Designing a minibinder against a bacterial YCII-related domain

The target is a bacterial YCII-related domain-containing protein, and the sequence used here may be a single domain of it.

Target sequence: MPQYIITYLGGDQPSSPEEGKKHFSKYMDWLSSLGDSAISPANPLKNTNTVNPDGTVSNGGKTQMSGFTIVEADTMEAALLIAKGCPFLDIGGSLEVSELIQMPGQKPT

Starting minibinder, 69 residues: SSEFVELIKDLIRELLEEAKDDPDITARAKEILAYVERNDDDGGGFDRRIFIMLMMKLAYLLFKYRRRR

Predicted structure:
């Protein structure tokens, strides 16, 4: 079954701690709905640095990426449906969805 | 800013208490707590994207623990 990376871009702080706790509950519901489709369900990122073409290192990223999720789905349409249900969208975030290319003879490690 | 930090600390404490019999989840929760405590005294609070992603990770850890039961 194809695998898709869902990349979390942007997003805003909830308007209050109460709204933050509501988002926590929504994330739990969304994660529950993924079931066995969630290959790698929650991967927060920190300390992003960019290696430039000349080999220099800049602090920060070229995008607002803060994490990713990897899911299995039969089609891109199904992966997009999973992403459309993600509470990250409710806080002004965007999700990029890409299919992982499965290379012949390679195994995940 | 301190209100959101306290929220995430409260969620971590809840996870630690509930999942105290699971050393892997406990270790992961303690790593998140250490990160939060190191960054607690930054002016203006957390980077909002990191806060959101940590909330997601905590939700996953709690969900994973409850599924085993």
């Amino acid at each position: 079954m194809p695998q898709y990376i869902i990349t979390y871009l942007g997003g805003d702080q909830p308007s209050s701690p109460e709204e933050g706790k509501k988002h926590f509950s929504k994330y739990m519901d969304w994660l529950s709905s993924l079931g066995d489709s969630a290959i790698s369900p929650a991967n927060p990122l920190k300390n992003t640095n960019t290696v430039n073409p000349d080999g220099t290192v800049s602090n920060g990223g070229k995008t607002q990426m803060s994490g990713f999720t990897i899911v299995e789905a039969d089609t891109m349409e199904a992966a997009l449906l999973i992403a459309k249900g993600c509470p990250f969208l409710d806080i002004g975030g965007s999700l990029e969805v890409s299919e992982l290319i499965q290379m012949p003879g390679q195994k995940p490690t | 800013s301190s209100e959101f930090v306290e929220l995430i600390k409260d969620l971590i404490r809840e996870l630690l208490e509930e999942a105290k019999d699971d050393p892997d989840i406990t270790a992961r929760a303690k790593e998140i707590l250490a990160y939060v405590e190191r960054n607690d005294d930054d002016g203006g609070g957390f980077d909002r994207r990191i806060f959101i992603m940590l909330m997601m990770k905590l939700a996953y850890l709690l969900f994973k623990y409850r599924r085993r039961r």

The site on the target combines a helical face (Gly20, His23, Phe24, Tyr27, Met28, Trp30, Leu31) with strand residues Tyr8 and Ser66 and nearby Phe88. Loops spanning Gly10 to Pro14 and Pro41 to Lys46 add backbone groups that can form hydrogen bonds. The binder meets the site mainly through its third helix, with additional contacts from the other two.

All structures are computed, and each binding change reflects how a structure prediction model rates the interface, not a measurement. Every swap is in the binder, and each design is built on and compared with the running best.

Design 1. With p.Arg48Pro and p.Met56Phe, both in helix 3, the design is predicted to bind more tightly. Methionine at 56 touches only target Tyr8 and Tyr27, whereas phenylalanine also reaches Trp30, Leu31, Pro41 and Ala42. Proline at 48 keeps the contact with target Gln13. The ring plausibly fills a hydrophobic pocket more completely, although the two contributions cannot be separated. Both swaps are carried forward.

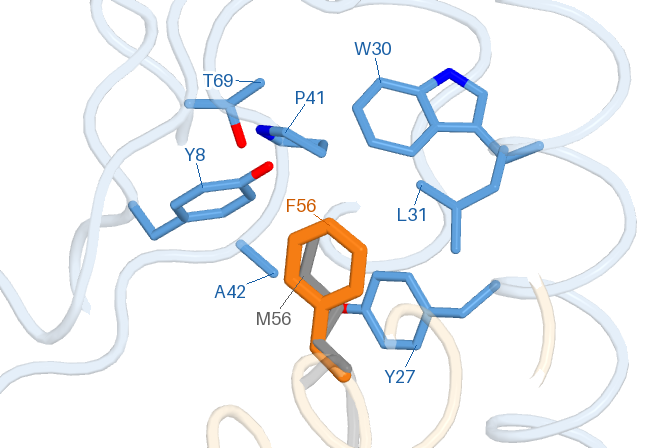
The p.Met56Phe swap, old side chain in gray and new in orange, with target residues including Tyr8, Tyr27, Trp30 and Leu31 in blue. Throughout, dashed lines are the polar contacts of just the one model drawn; the text goes by what most predictions agree on, which may be fewer bonds.

Design 2. The swap p.Lys20Arg leaves predicted binding about the same. It exchanges one positive side chain for another in a binder loop, where neither makes lasting contact with the target. The running best keeps lysine.

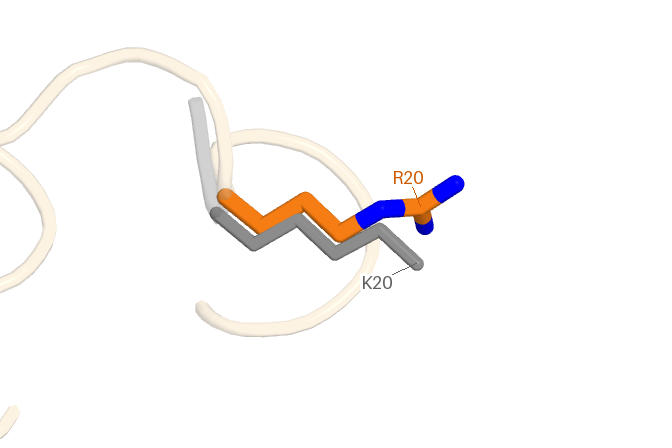
The p.Lys20Arg swap, with no target residue near enough to draw.

Design 3. In helix 3, p.Phe56Ala is predicted to impair binding. Alanine retains the contact with target Tyr27 but cannot reach the rest of the pocket. Neighbouring contacts shift too: binder Lys57 loses target Pro44, and target Ala42 trades binder Tyr60 for Met53. The loss of buried hydrophobic surface is the likely cost, and Phe56 stays.

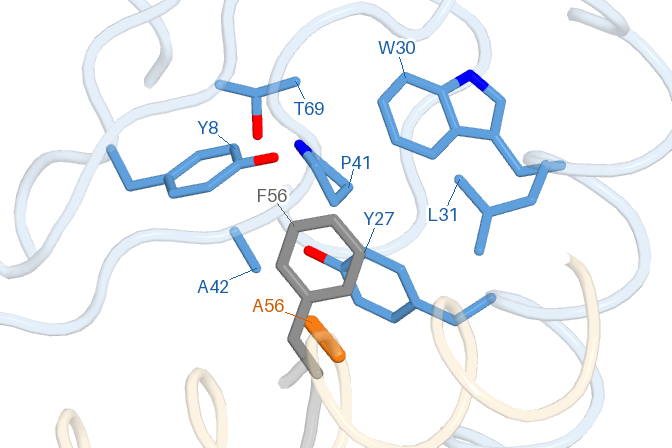
The p.Phe56Ala swap among target Tyr8, Tyr27, Trp30, Leu31, Pro41 and Ala42.

Design 4. The design carrying p.Met55Leu is a better predicted binder. In helix 3, methionine lies against target Gly20 and Phe24, while leucine keeps only Gly20, so the contacts do not explain the gain. Leucine suits helices and is less flexible, which may lower the cost of settling against the target. It enters the running best.

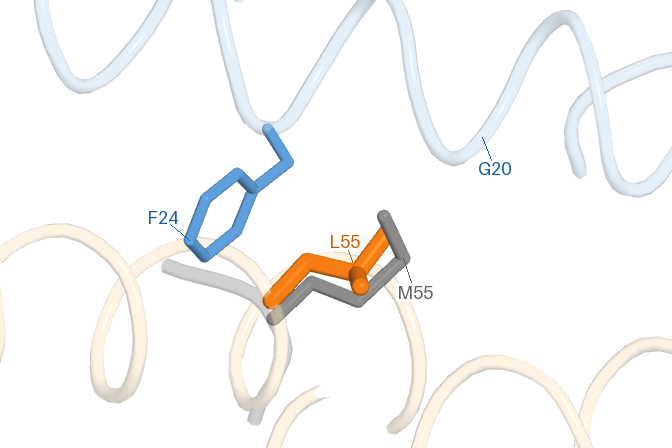
The p.Met55Leu swap beside target Gly20 and Phe24.

Design 5. With p.Arg49Tyr, predicted binding is greatly reduced. Arginine, near the start of helix 3, touches target Gly10 and Gln64; tyrosine lies against Ser66 instead. A rigid ring may fit poorly between this loop and strand. New contacts from binder Leu55 to target Phe24 and from binder Arg67 to target Gly35 do not compensate, and the swap is dropped.

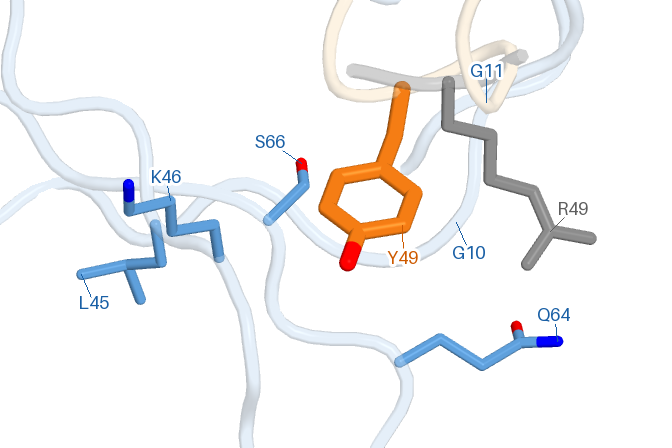
The p.Arg49Tyr swap with target residues including Gly10, Gly11, Gln64 and Ser66.

Design 6. Pairing p.Arg49Gly with p.Phe56Asp gives a poorer predicted binder. Glycine only grazes target Gly10, Gly11 and Ser66. Aspartate forms a hydrogen bond to target His23 and still touches Tyr27, but gives up the rest of the pocket. Burying a charge among nonpolar side chains is generally costly, though this design alone cannot apportion the loss. The pair is not kept.

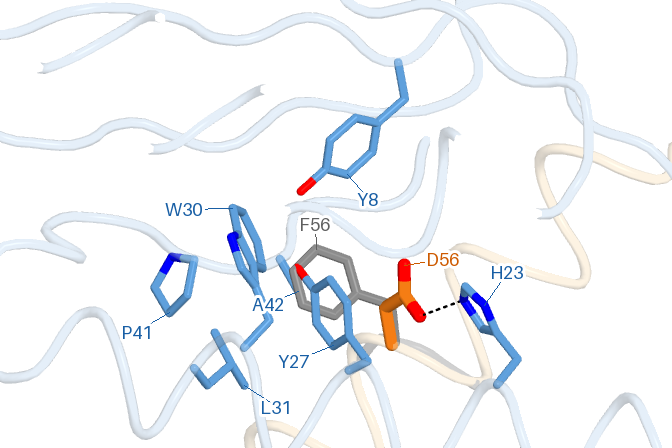
The p.Phe56Asp swap with target residues including Tyr8, His23, Tyr27 and Trp30.

Design 7. Together, p.Arg49Leu, p.Phe56Tyr, p.Lys57Phe and p.Arg66Trp are predicted to impair binding. All lie in helix 3. Leu49 moves to target Ser66, and Tyr56 hydrogen-bonds to target His23 while losing Trp30, Leu31, Pro41 and Ala42. Phe57 cannot make the hydrogen bond that lysine donates to the backbone of target Ala42, and Trp66 finds no steady partner. The changes at 56 and 57 are plausible causes, but neither is isolated. The running best stands.

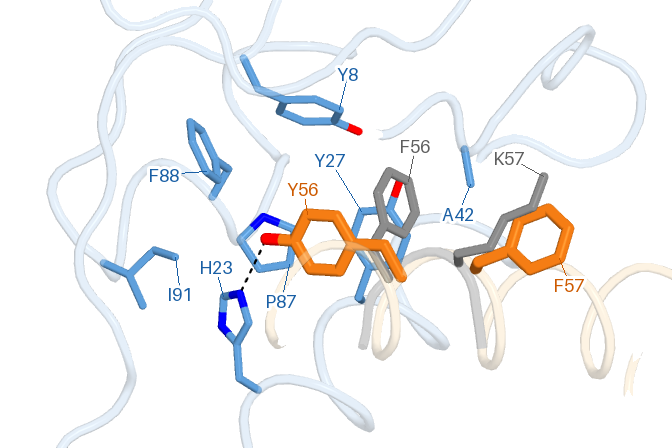
The p.Phe56Tyr and p.Lys57Phe swaps with target residues including Tyr8, His23, Tyr27, Ala42 and Phe88.

Design 8. With p.Glu3His in helix 1, the design is predicted to bind more weakly. Both side chains rest on target Pro17, so the contacts offer no explanation. A negative charge near the N-terminus of a helix often stabilizes it, and that benefit may be lost here. Glutamate remains.

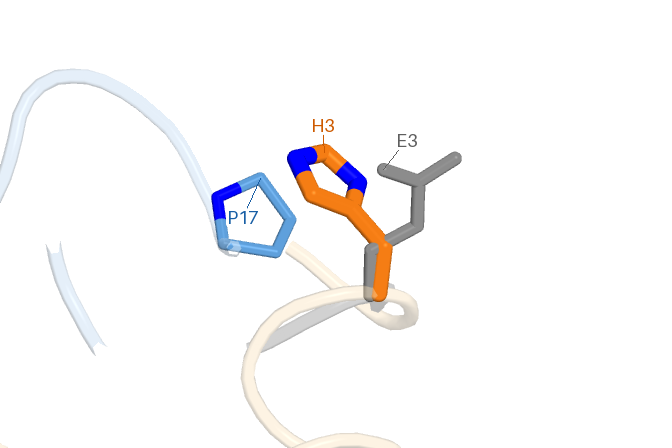
The p.Glu3His swap next to target Pro17.

Design 9. On its own, p.Arg49Gly is predicted to improve binding. Arginine's contacts with target Gly10 and Gln64 give way to a hydrogen bond from the binder backbone to target Ser66, and binder Pro48 gains target Asp12. Removing the side chain appears to let this end of the helix sit closer. Glycine is carried forward. Design 6 differs from this one only by Asp56, which identifies aspartate as the source of that earlier loss.

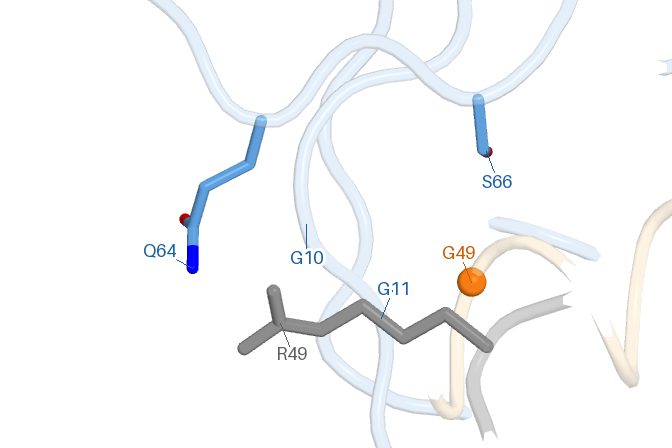
The p.Arg49Gly swap with target Gly10, Gly11, Gln64 and Ser66.

Design 10. The swap p.Phe51Tyr yields a much poorer predicted binder. Either ring extends from helix 3 to target Pro14. The only other contact change is that binder Arg38 is no longer close to target Lys46, which should if anything relieve repulsion. The contacts leave this large effect of one hydroxyl unexplained, and the running best is unchanged.

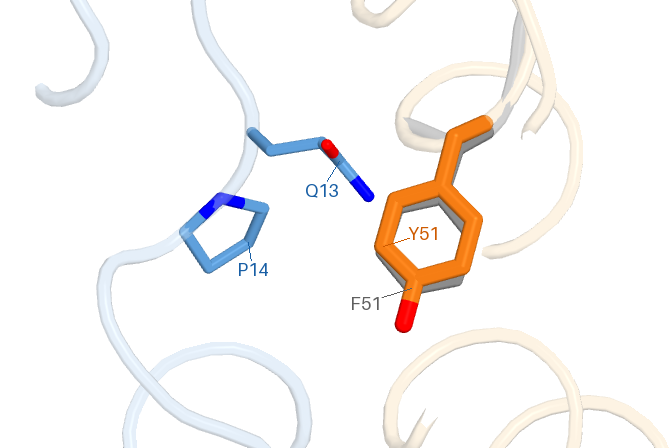
The p.Phe51Tyr swap beside target Gln13 and Pro14.

Design 11. After p.Arg67Lys, predicted binding is essentially unchanged. Arginine, near the end of helix 3, has no stable partner, and lysine merely brushes target Gly35 and Asp36. A swap that conserves charge at the rim seems to matter little, and it is not adopted.

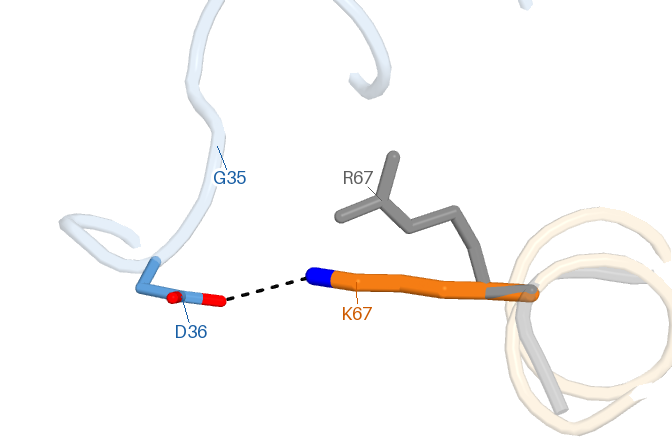
The p.Arg67Lys swap near target Gly35 and Asp36.

Design 12. Combining p.Glu3Gln, p.Phe4Ile, p.Leu54Arg and p.Phe63Pro is predicted to impair binding severely. In the running best, Glu3 and Phe4 cover the target stretch from Gln13 to Pro17, Phe63 meets target Met28, Leu31 and Ser32, and Leu54 makes no steady target contact. The new design cannot be placed reliably, so its contacts are unknown. Proline may break helix 3, and arginine at 54 may disturb the binder's own packing. None of the swaps is kept.

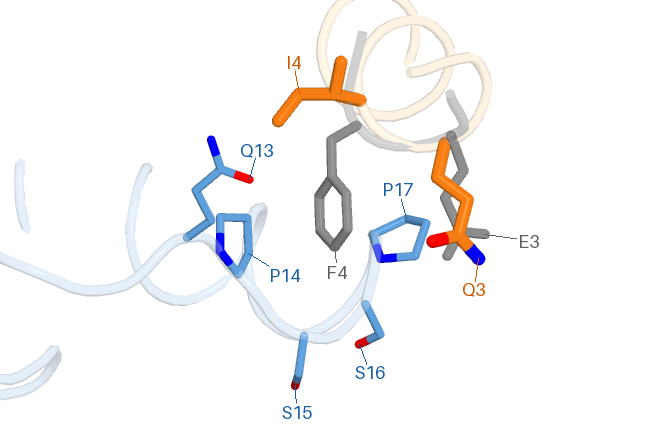
The p.Phe4Ile and p.Glu3Gln swaps along target Gln13 to Pro17.

Design 13. The design with p.Met53Ile is predicted to bind far more weakly. Isoleucine, in helix 3, still touches target Tyr8, Pro44 and Ser66 but misses Gly67. The hydrogen bond from binder Gly49 to target Ser66 disappears, and binder Phe4 and Tyr60 lose target Pro17 and Ala42, respectively. A side chain branched next to the backbone may shift the helix where slender methionine fits. Met53 stays.

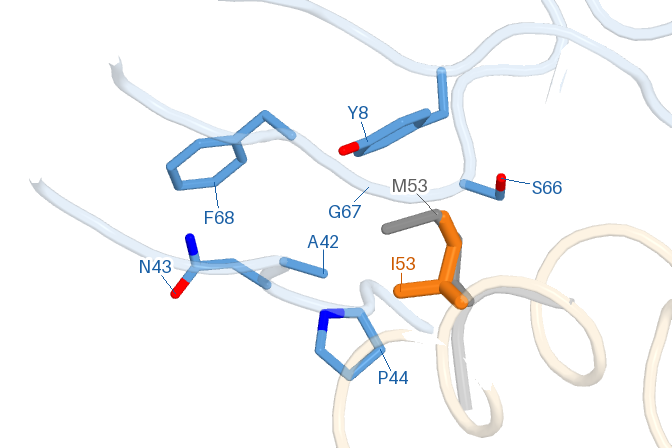
The p.Met53Ile swap with target residues including Tyr8, Pro44, Ser66 and Gly67.

Design 14. With p.Gly49His, predicted binding is sharply reduced. Histidine hydrogen-bonds to the backbone of target Gly10 and Gly11 and touches Ser66, but the binder backbone's bond to Ser66 is gone, and binder Pro48 loses target Asp12. As with tyrosine here, bulk probably props the helix away, at a cost that new hydrogen bonds do not repay. Glycine is retained.

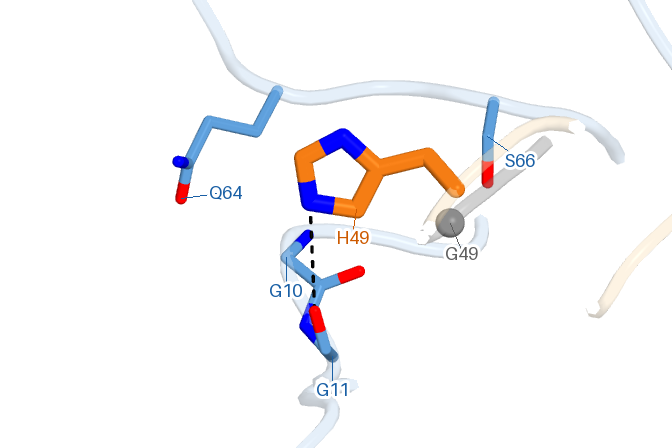
The p.Gly49His swap with target Gly10, Gly11, Gln64 and Ser66.

Design 15. Further along helix 3, p.Leu58Tyr makes a far poorer predicted binder. Leucine lies against target Phe24, whereas the tyrosine design has no dependable modelled arrangement. There may be too little room for a longer side chain with a polar tip. The running best keeps Leu58.

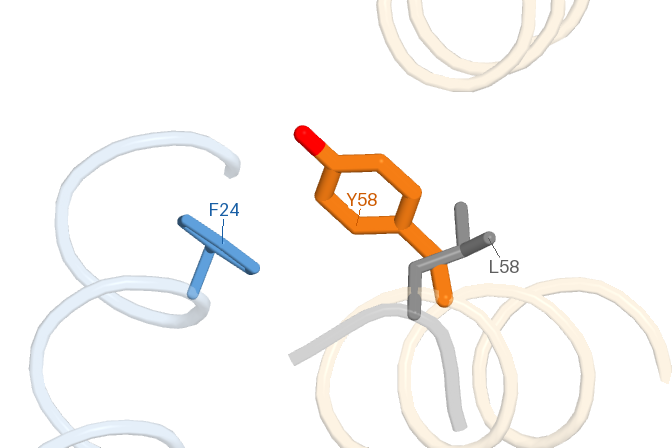
The p.Leu58Tyr swap beside target Phe24.

Design 16. With p.Phe4Leu, p.Phe51Tyr, p.Ile52Ala and p.Leu62Met, predicted binding is improved. In helix 1, Leu4 keeps target Gln13 and Pro14 but releases Ser16 and Pro17. In helix 3, Tyr51 shifts from target Pro14 to Gln13, Ala52 keeps target Phe88 but loses Tyr27 and Ile91, and Met62 keeps target Met28 but loses Phe24. Binder Ile50 and Leu55 gain target Ser66 and His23, respectively, while the Gly49 hydrogen bond is lost. Since Tyr51 alone is strongly unfavorable, its effect evidently depends on context; the smaller residues at 4 and 52 may give it room. All four swaps are carried forward, with no single one credited.

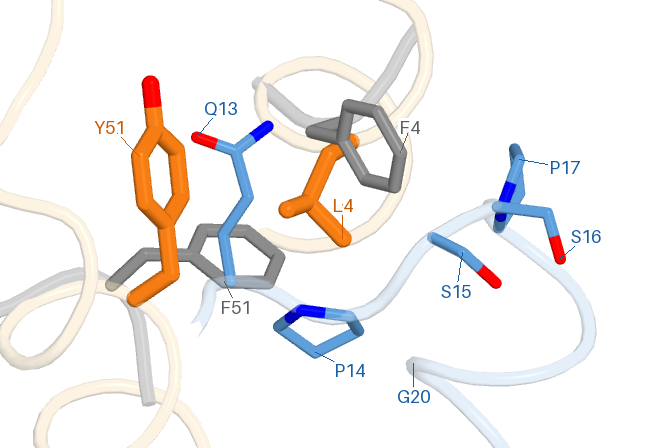
The p.Phe4Leu and p.Phe51Tyr swaps with target Gln13 to Pro17 and Gly20.

Design 17. Carrying p.Leu4Glu, p.Leu11Phe, p.Leu58Pro and p.Phe63Leu, the design is predicted to bind much more weakly. Beforehand, binder Leu4 meets target Gln13 and Pro14, binder Leu11 and Leu58 share target Phe24, and binder Phe63 covers target Met28, Leu31 and Ser32. Afterwards, no trustworthy placement emerges. Proline in the middle of helix 3 is a likely culprit, because it cannot donate a helical hydrogen bond, but the other swaps may contribute. All are discarded.

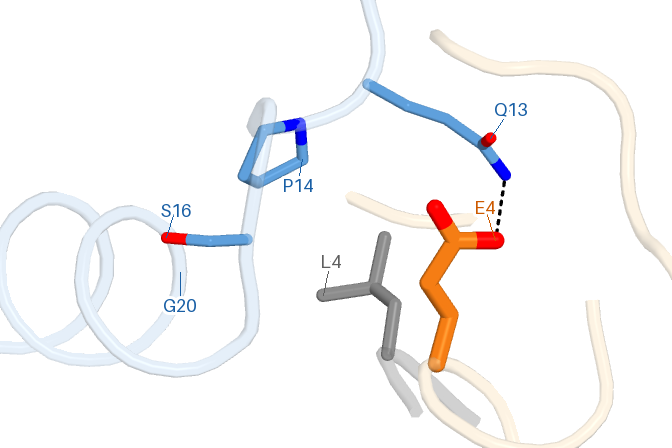
The p.Leu4Glu swap with target Gln13, Pro14, Ser16 and Gly20.

Design 18. The swap p.Ala52Asn is predicted to impair binding. Asparagine keeps target Phe88, adds Ile91 and hydrogen-bonds to the backbone of target Asp12, and binder Gly49 regains its bond to target Ser66. However, binder Ile50 loses target Ser66, binder Met53 loses target Phe88, and binder Leu4 slides from target Pro14 to Ser16 and Pro17. Stripping water from an amide beside hydrophobic residues may cost more than the bonds return. Alanine stays.

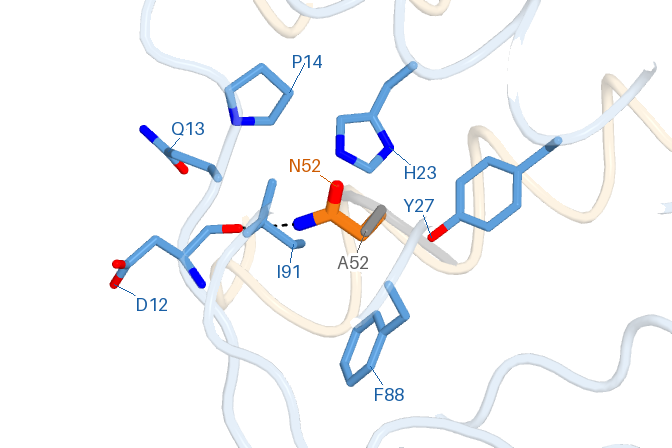
The p.Ala52Asn swap with target residues including Asp12, Tyr27, Phe88 and Ile91.

The overall best is design 16, which has a confidently modelled interface and is predicted to bind far more tightly than the starting design. It carries p.Phe4Leu, p.Arg48Pro, p.Arg49Gly, p.Phe51Tyr, p.Ile52Ala, p.Met55Leu, p.Met56Phe and p.Leu62Met.

Final sequence: SSELVELIKDLIRELLEEAKDDPDITARAKEILAYVERNDDDGGGFDPGIYAMLLFKLAYLMFKYRRRR

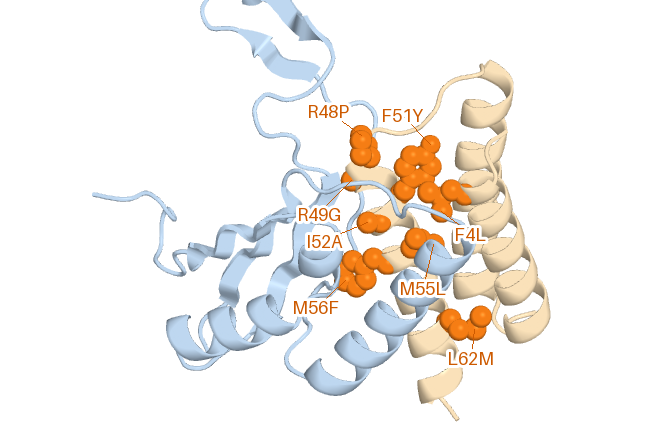
The final complex, target in pale blue and binder in pale orange, with side chains that differ from the start as orange spheres.

For this target, the predictions favor an intact, largely hydrophobic third helix with side chains sized to each part of the site. At its centre, binder Phe56 fills the pocket lined by target Tyr8, Tyr27, Trp30 and Leu31, and unbranched Met53 lies against target Pro44 and Ser66. Glycine is preferred at binder position 49, leucine at 55 and 58, and glutamate over histidine at 3. Small, nonpolar Ala52 is favored in company with Leu4, Tyr51 and Met62. The best design also keeps Lys57 bonded to the backbone of target Ala42 and Phe63 against the target helix, though neither is tested alone.

The predictions disfavor bulk at binder position 49, isoleucine's branching at 53, a tiny or acidic residue at 56, asparagine at 52, tyrosine at 58, and Tyr51 without its accompanying swaps. Proline is accommodated at the start of helix 3 but is suspect further in. Extra hydrogen bonds from side chains at 49, 52 and 56 all accompany poorer predicted binding, which suggests that fit matters more here than added polar contacts.